# Side-chain replacements in a minibinder against a DUF6714 family protein

## Sequences and site

Target, a DUF6714 family protein from Ideonella azotifigens (possibly one domain of it): MPDPIEGILHDPKCPECSELVNDLQSTPCCVGGELIRKLYQELSHLSATGWMWILPIYLRYCLSDEAIYNRFETEFLIFNLSPNEIFKGDVRGRLAFITDDQLQVLIDLLIWLHSDEYWEDRWGGRIMAGVDFLTKLKADRLA

Starting minibinder, 65 residues: MSEEEKEKRRKSRLKLYKAILPKMKAPASREVLEEEIERLENGEDDPDTVIDKFRDKAIYAFENN

Structure prediction before any mutation:
Amino acid sequence: MPDPIEGILHDPKCPECSELVNDLQSTPCCVGGELIRKLYQELSHLSATGWMWILPIYLRYCLSDEAIYNRFETEFLIFNLSPNEIFKGDVRGRLAFITDDQLQVLIDLLIWLHSDEYWEDRWGGRIMAGVDFLTKLKADRLA
Amino acid sequence: MSEEEKEKRRKSRLKLYKAILPKMKAPASREVLEEEIERLENGEDDPDTVIDKFRDKAIYAFENN
Repeated sequence: MPDPIEGILHDPKCPECSELVNDLQSTPCCVGGELIRKLYQELSHLSATGWMWILPIYLRYCLSDEAIYNRFETEFLIFNLSPNEIFKGDVRGRLAFITDDQLQVLIDLLIWLHSDEYWEDRWGGRIMAGVDFLTKLKADRLA
Repeated sequence: MSEEEKEKRRKSRLKLYKAILPKMKAPASREVLEEEIERLENGEDDPDTVIDKFRDKAIYAFENN
């Protein structure tokens, strides 16, 4: 976990960000899945640094057998990667430190999720909107 | 699962993976699909490990940048 912990917050003065700090401080020895089960609804409160820290932990949990039974954590990942118009700037900010290779891996993962019968049926349109958003983000970086 | 059902599933998966392969841009993602397509074309398929392979490649990209 990054130090100082306040560096992972999108806005340290926001009350919801204060709750995130309290959650992280109350679970400092949590590993992988337990951490994600506590934090998945709070991904929008993380800074770019926070996202770089959490993403590998999040990905390890979201694609596990354990996560398949609940599936909420994967849904929130999809939602945070496929913003509606008013939140696109926020998501670009949270992804500011992600490399182009890492970004392409996320795009390909969303394409894989879209090929899955359950995820295509439930969130297929939202997943493909995320693919389009991240593809454009990657293309804009190269320009 | 009957042998007939296994063969139908294998063909369905092969068609799916061939359809999505051109959409995958990361070399790691393409490698996972190309390997699995080869196994399915040879009539050999282990249990559903493709998602595990994608997960491992994605995590590796974030842990080793």

The site was mostly helical. One stretch of the target contributed Met52, Leu55, Pro56, Leu59, Arg60 and Leu63, and another ran from Ile98 past Gln102, Asp108 and Trp112 to Ser115. The binder faced them with helix 1, the loop after it, the start of helix 2, and helix 3.

All structures and effects below were computed by modelling, with nothing measured in a laboratory. Each design was built from and compared with the best one so far, called the template.

## The binder's loop, helix 3 and their flanks

Design 1 combined A26S and N65Y, and it ranked worse than the template. Binder Ala26, in the loop, had touched target Gln104 and hydrogen-bonded to Asp108 through its backbone, while the C-terminal Asn65 had rested on target Gln102. The variant could not be placed reliably on the target, so its contacts were unknown. Either a hydroxyl in the loop or a bulky ring at the terminus may have been responsible.

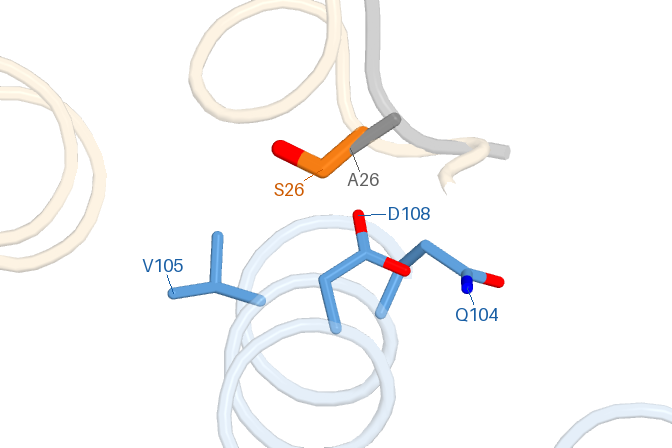
A26S near target Gln104, Val105 and Asp108, with the old side chain in gray, the new one in orange and the target's residues in blue. Each close-up shows one of several predicted models, with close polar atoms joined by dashes; the text goes by what most predictions agree on, which may be fewer bonds.

Design 2, with F54N and N65L, underperformed by a large margin in silico. Binder Phe54 in helix 3 had lain against target Trp112, and Asn65 against Gln102. No dependable complex emerged. A small polar amide is a poor substitute for a ring beside tryptophan, which plausibly explained the loss, although the terminal leucine could have contributed.

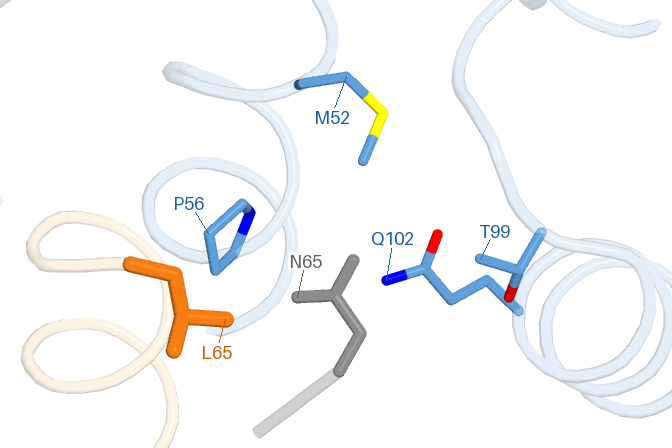
N65L, with the variant laid onto the earlier design's pose, near target Met52, Pro56, Thr99 and Gln102.

Design 3 carried K23R alone, and its predicted effect was neutral. Binder Lys23 in helix 1 had leaned on target Ile111, and arginine did the same. Both have a long aliphatic stem that can cover a hydrophobic neighbor, and the new charged tip found no partner. The template kept lysine.

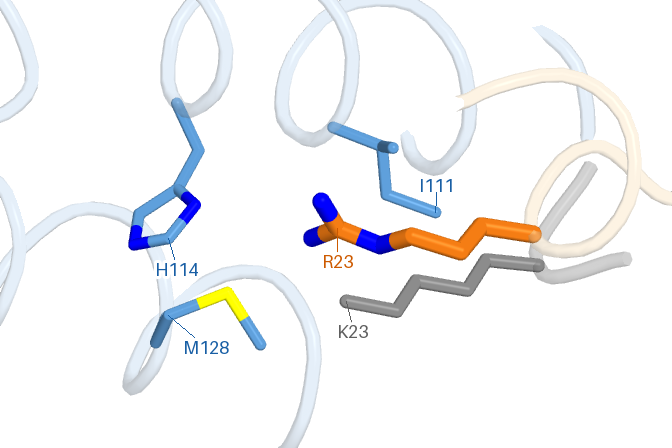
K23R beside target Ile111, His114 and Met128.

For design 4, A58L with F62T, predicted affinity was far lower. Binder Ala58 in helix 3 had only grazed target Leu59 and Val105. Phe62, a turn further on, had sat among target Met52, Leu55, Pro56, Leu59, Ile98, Gln102 and Leu106. The variant's position was unresolved. Threonine was probably too small and polar to fill that largely hydrophobic pocket, and leucine may also have crowded the space beside it.

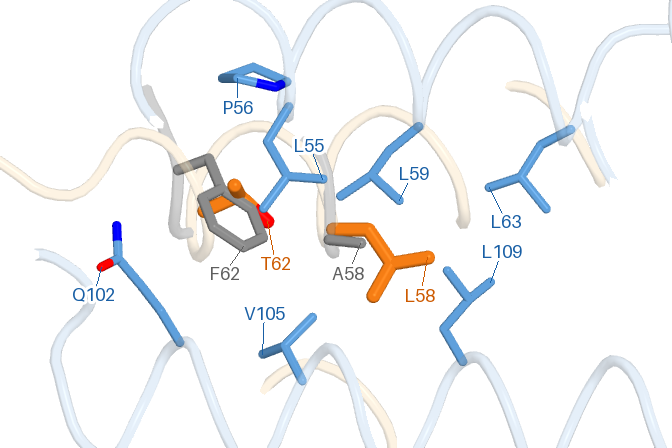
F62T and A58L with target Leu55, Pro56, Leu59, Leu63, Gln102, Val105 and Leu109.

Design 5 paired F54V with R55V and was computed to be unfavorable. The binder gave up the ring that had met target Trp112, along with Arg55, which had lain along target Arg60 and Leu63 and hydrogen-bonded to the Leu63 backbone. The new arrangement was uncertain. Valine has a short reach, cannot make that side-chain hydrogen bond and suits helices poorly, so either replacement could have done harm.

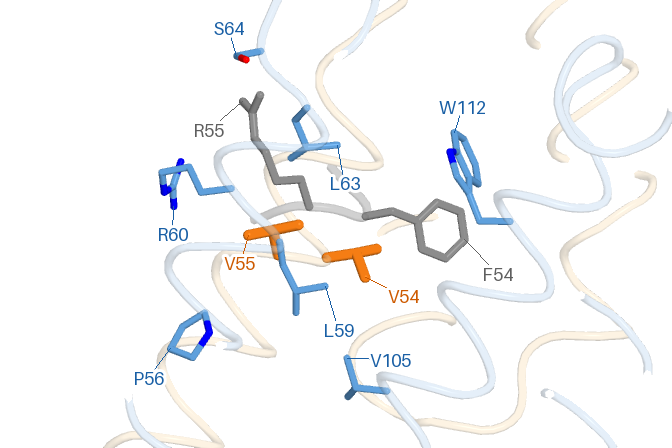
R55V and F54V with target Pro56, Leu59, Arg60, Leu63, Ser64, Val105 and Trp112.

## Helix 1 and the two ends of the interface

Design 6 introduced L16F and N65L, and the predicted effect was negative. Binder Leu16 in helix 1 had made only marginal contact with target Ser115, while Asn65 had touched Gln102 at the opposite end of the site. Both replacements put hydrophobic groups near polar target residues, which may have been a poor match. Without a trustworthy model of the complex, their roles could not be separated.

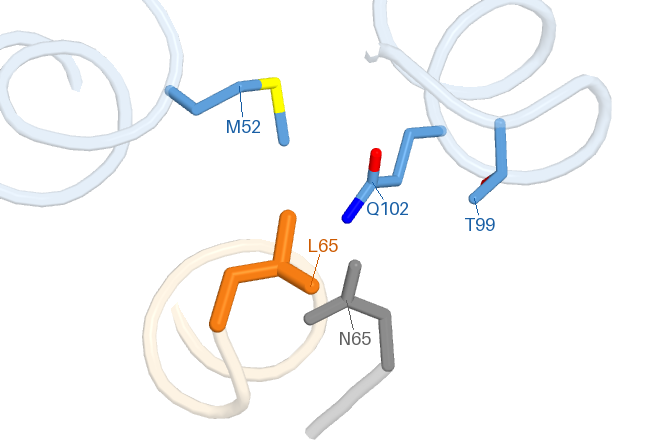
N65L, with the variant laid onto the earlier design's pose, near target Met52, Thr99 and Gln102.

Design 7, K23T, ranked worse. Binder Lys23 had reached target Ile111, and the threonine variant had no well-defined placement. Since arginine had been tolerated here, the position appeared to need a long side chain, although a role for the shared positive charge was not excluded.

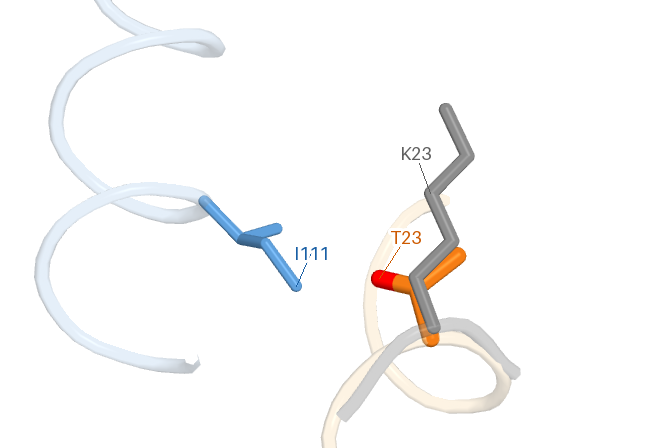
K23T next to target Ile111.

With M24H and E63D, design 8 underperformed in silico. Binder Met24 in the loop had fitted against target Asp108, Ile111 and Trp112, and Glu63 in helix 3 had formed a salt bridge with target Arg60. The modelling did not settle on a complex. Histidine is more rigid and polar than methionine, and aspartate keeps the charge of glutamate with less reach, so either could have disturbed the fit.

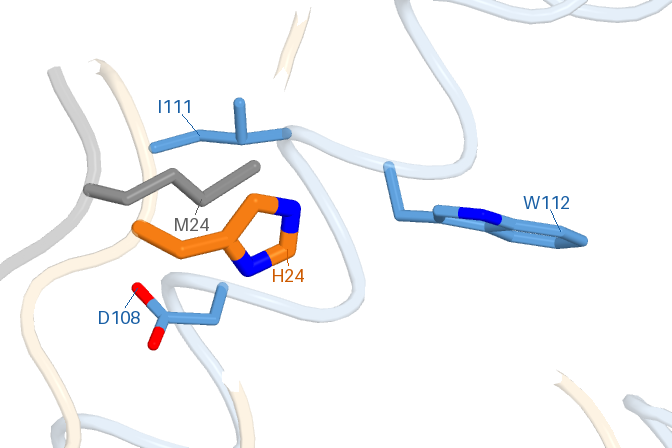
M24H with target Asp108, Ile111 and Trp112.

Design 9 joined F62H to N65Y, and its predicted affinity was much lower. Binder Phe62 had occupied the pocket lined by target Leu55, Pro56 and their neighbors, with Asn65 nearby on Gln102. The variant could not be positioned with confidence. Histidine retained a ring but brought polar nitrogens, and together with design 4 this suggested a need for hydrophobic bulk at position 62. Neither design tested that position alone.

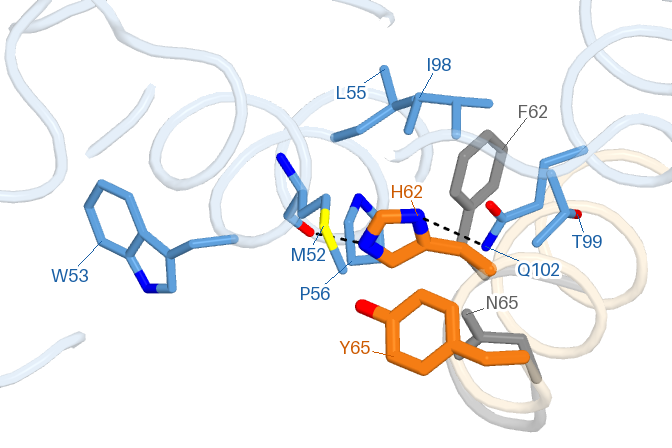
F62H and N65Y with target Met52, Trp53, Leu55, Pro56, Ile98, Thr99 and Gln102.

The single replacement Y17L in design 10 was computed to be unfavorable. Binder Tyr17 in helix 1 had rested against target Trp112, and the leucine variant yielded no reliable contacts. Hydrophobicity alone was apparently insufficient, perhaps because the broad, flat ring of tyrosine matched the indole better.

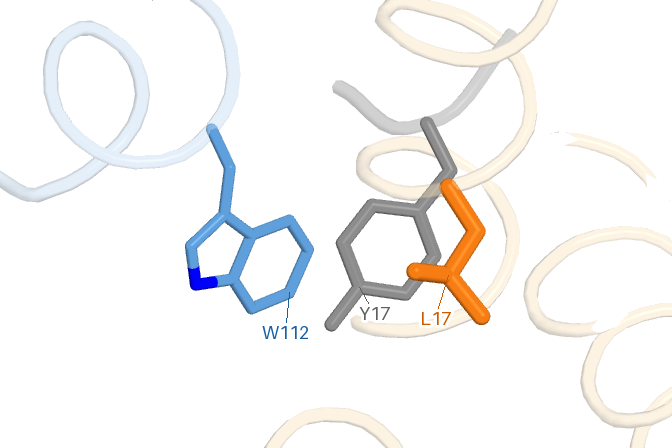
Y17L beside target Trp112.

Design 11, L16R, outperformed the template in silico. Where binder Leu16 had just brushed target Ser115, arginine lay against Trp112, Ser115 and Asp116. It hydrogen-bonded to the backbones of Trp112 and Ser115 and to the Ser115 side chain, and it formed a salt bridge with Asp116. A long, positively charged hydrogen-bond donor seemed to suit this polar helix end, where phenylalanine could have made none of those bonds. This design became the template.

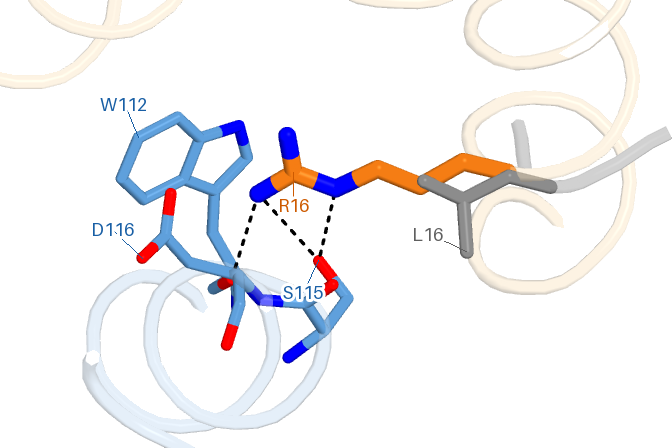
L16R with target Trp112, Ser115 and Asp116.

## The binder's loop and the face of helix 3

In design 12, A26I had a strongly negative predicted effect. Binder Ala26 had hydrogen-bonded to target Asp108 through its backbone, and the variant found no convincing placement. A backbone bond requires the loop to approach closely, which a bulky, branched side chain may have prevented. The serine in design 1 had also accompanied a loss, though alongside a second replacement.

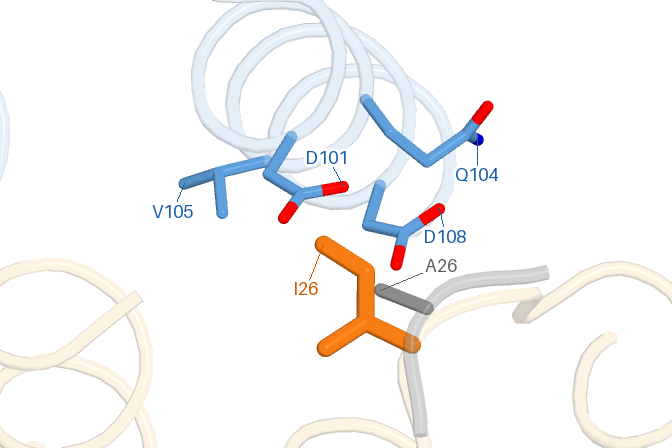
A26I with target Asp101, Gln104, Val105 and Asp108.

Design 13, carrying K25Q and F54K, ranked far worse. Binder Lys25 had touched target Gln104 and made a backbone hydrogen bond to Asp108, and Phe54 had met Trp112. The resulting contacts could not be determined. Glutamine could in principle keep a backbone bond, so suspicion fell more on the charged lysine replacing a ring at position 54, although the pair was not separated.

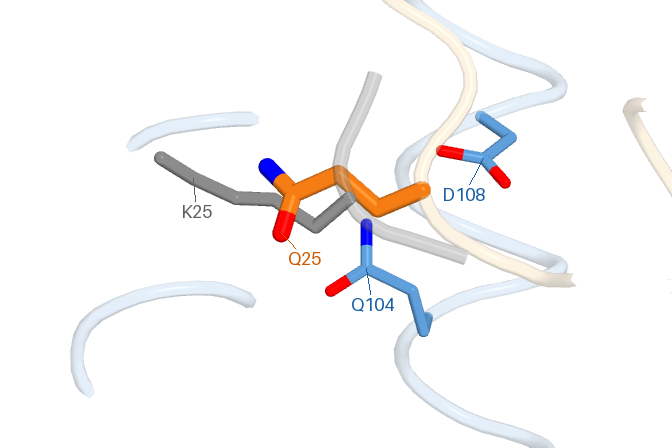
K25Q near target Gln104 and Asp108.

Predicted affinity was lower for design 14, which combined P47E and R55A. Binder position 47 in helix 3 had no persistent target contact with either residue. Arg55 had lain against target Leu59 and Arg60, whereas alanine touched Arg60 and Leu63 and lost the hydrogen bond to the Leu63 backbone. Binder Asp56 gained a salt bridge to target Arg60, but the bridges from binder Glu63 to Arg60 and from binder Arg16 to Asp116 disappeared. These lost polar contacts may have explained the result, though an indirect effect of P47E remained possible.

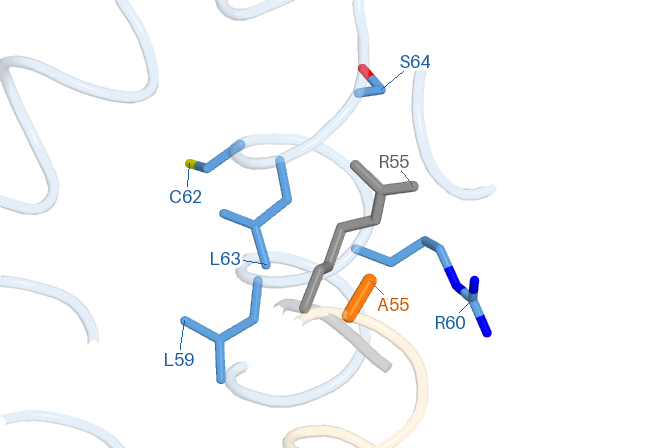
R55A with target Leu59, Arg60, Cys62, Leu63 and Ser64.

Design 15 brought together F54W and A61V in helix 3, and it ranked far better. Binder Phe54 had contacted only target Trp112, while tryptophan also reached Leu63, Asp108 and Leu109, spanning both stretches of the site. Val61 kept the backbone hydrogen bond from Ala61 to target Gln102 and added packing against Asp101, Gln102 and Val105. Both larger side chains probably filled spare room, and neither could be credited alone.

Elsewhere, binder Ile20 gained contact with target Ile111, and Arg16 lost some of its interactions with Trp112, Ser115 and Asp116. Like charges also drew close, binder Asp48 to target Asp65 and binder Arg55 to target Arg60, without cancelling the gain. Both replacements entered the template.

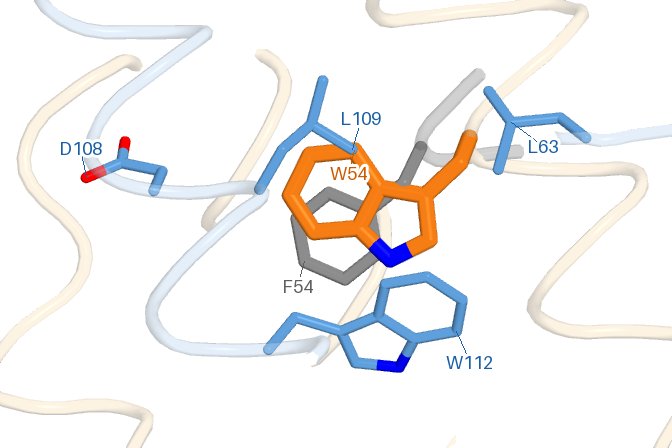
F54W with target Leu63, Asp108, Leu109 and Trp112.

## Around target Asp108 and Arg60

Design 16, with S29L and I59V, was computed to be favorable. Binder Ser29 in helix 2 had hydrogen-bonded to target Asp108, and leucine kept the contact without the bond. Ile59 in helix 3 had touched target Pro56, Leu59, Arg60 and Leu63, of which valine retained Leu59 and Arg60.

These local losses did not explain the improvement. The smaller valine may have let helix 3 settle, since binder Phe62 regained contact with target Met52 and Ile98 and formed a backbone hydrogen bond to Gln102. Meanwhile binder Arg16 lost its bond to the Ser115 backbone, Ile20 left Trp112, and Met24 left Ile111. The pair was carried forward, with its individual effects unknown.

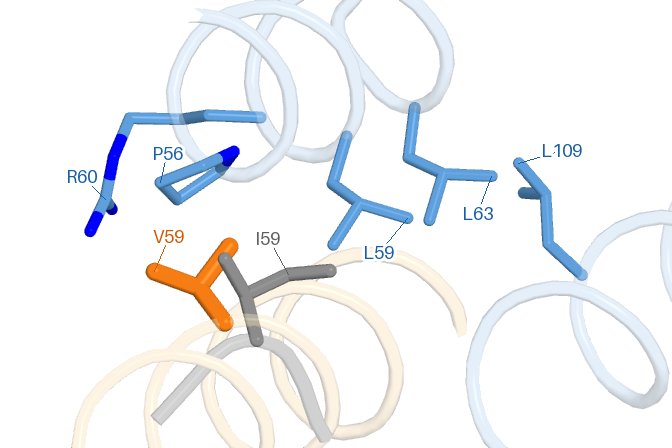
I59V with target Pro56, Leu59, Arg60, Leu63 and Leu109.

Design 17, R55Y, underperformed heavily in silico. Tyrosine kept the contacts of binder Arg55 with target Arg60 and Leu63 and removed the like-charge pairing, but it lost the hydrogen bond to the Leu63 backbone. Binder Arg16 regained hydrogen bonds to Ser115 and the Trp112 backbone while giving up the contact with Glu117 and the salt bridge to Glu120 that it had in the template. Binder Leu29 gained Val105, and Ile20 lost Ile111. Taken with the valine and alanine variants, this suggested that the hydrogen bond from Arg55 was worth more than relief from repulsion. The template was unchanged.

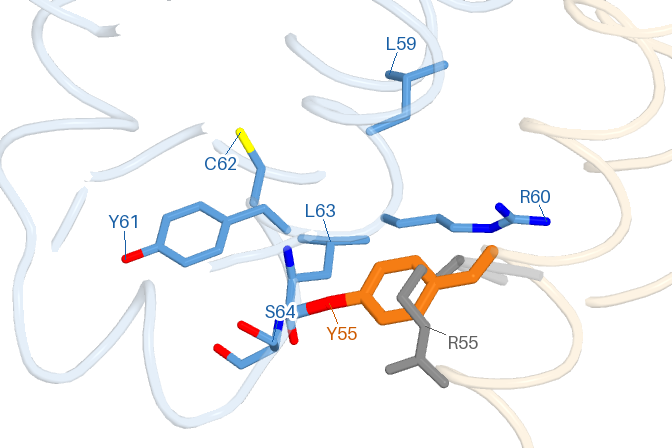
R55Y with target Leu59, Arg60, Tyr61, Cys62, Leu63 and Ser64.

## The resulting complex

Design 16 was the best overall, carrying L16R, S29L, F54W, I59V and A61V. It ranked far better than the starting binder, and its interface was predicted with confidence.

Its sequence was: MSEEEKEKRRKSRLKRYKAILPKMKAPALREVLEEEIERLENGEDDPDTVIDKWRDKAVYVFENN

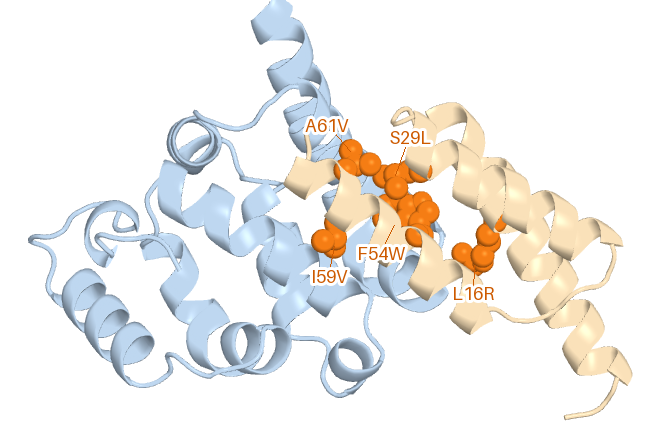
The whole final complex, with the target in pale blue, the binder in pale orange and the side chains that differ from the start as orange spheres.

## What the target wants from a binder

The predictions favored two large hydrophobic anchors on binder helix 3: Phe62 in the pocket around target Leu55, Pro56 and Leu106, and Trp54 between target Leu63, Leu109 and Trp112. Valines at binder positions 59 and 61 accompanied them well. Designs with a smaller or more polar residue at either anchor ranked worse, though this evidence all came from paired replacements.

Single replacements supported an aromatic ring at binder position 17 against target Trp112, lysine or arginine at 23 against Ile111, and a small residue at 26, where the loop backbone bonded to Asp108. They also favored arginine at 16, facing the acidic patch of target Asp116, Glu117 and Glu120, and at 55, bonding to the Leu63 backbone.

The predictions argued against bulk at binder position 26, a short side chain at 23, and the loss of Tyr17 or Arg55. Leucine or tyrosine at position 65 appeared only in poorer designs, but neither was tested alone.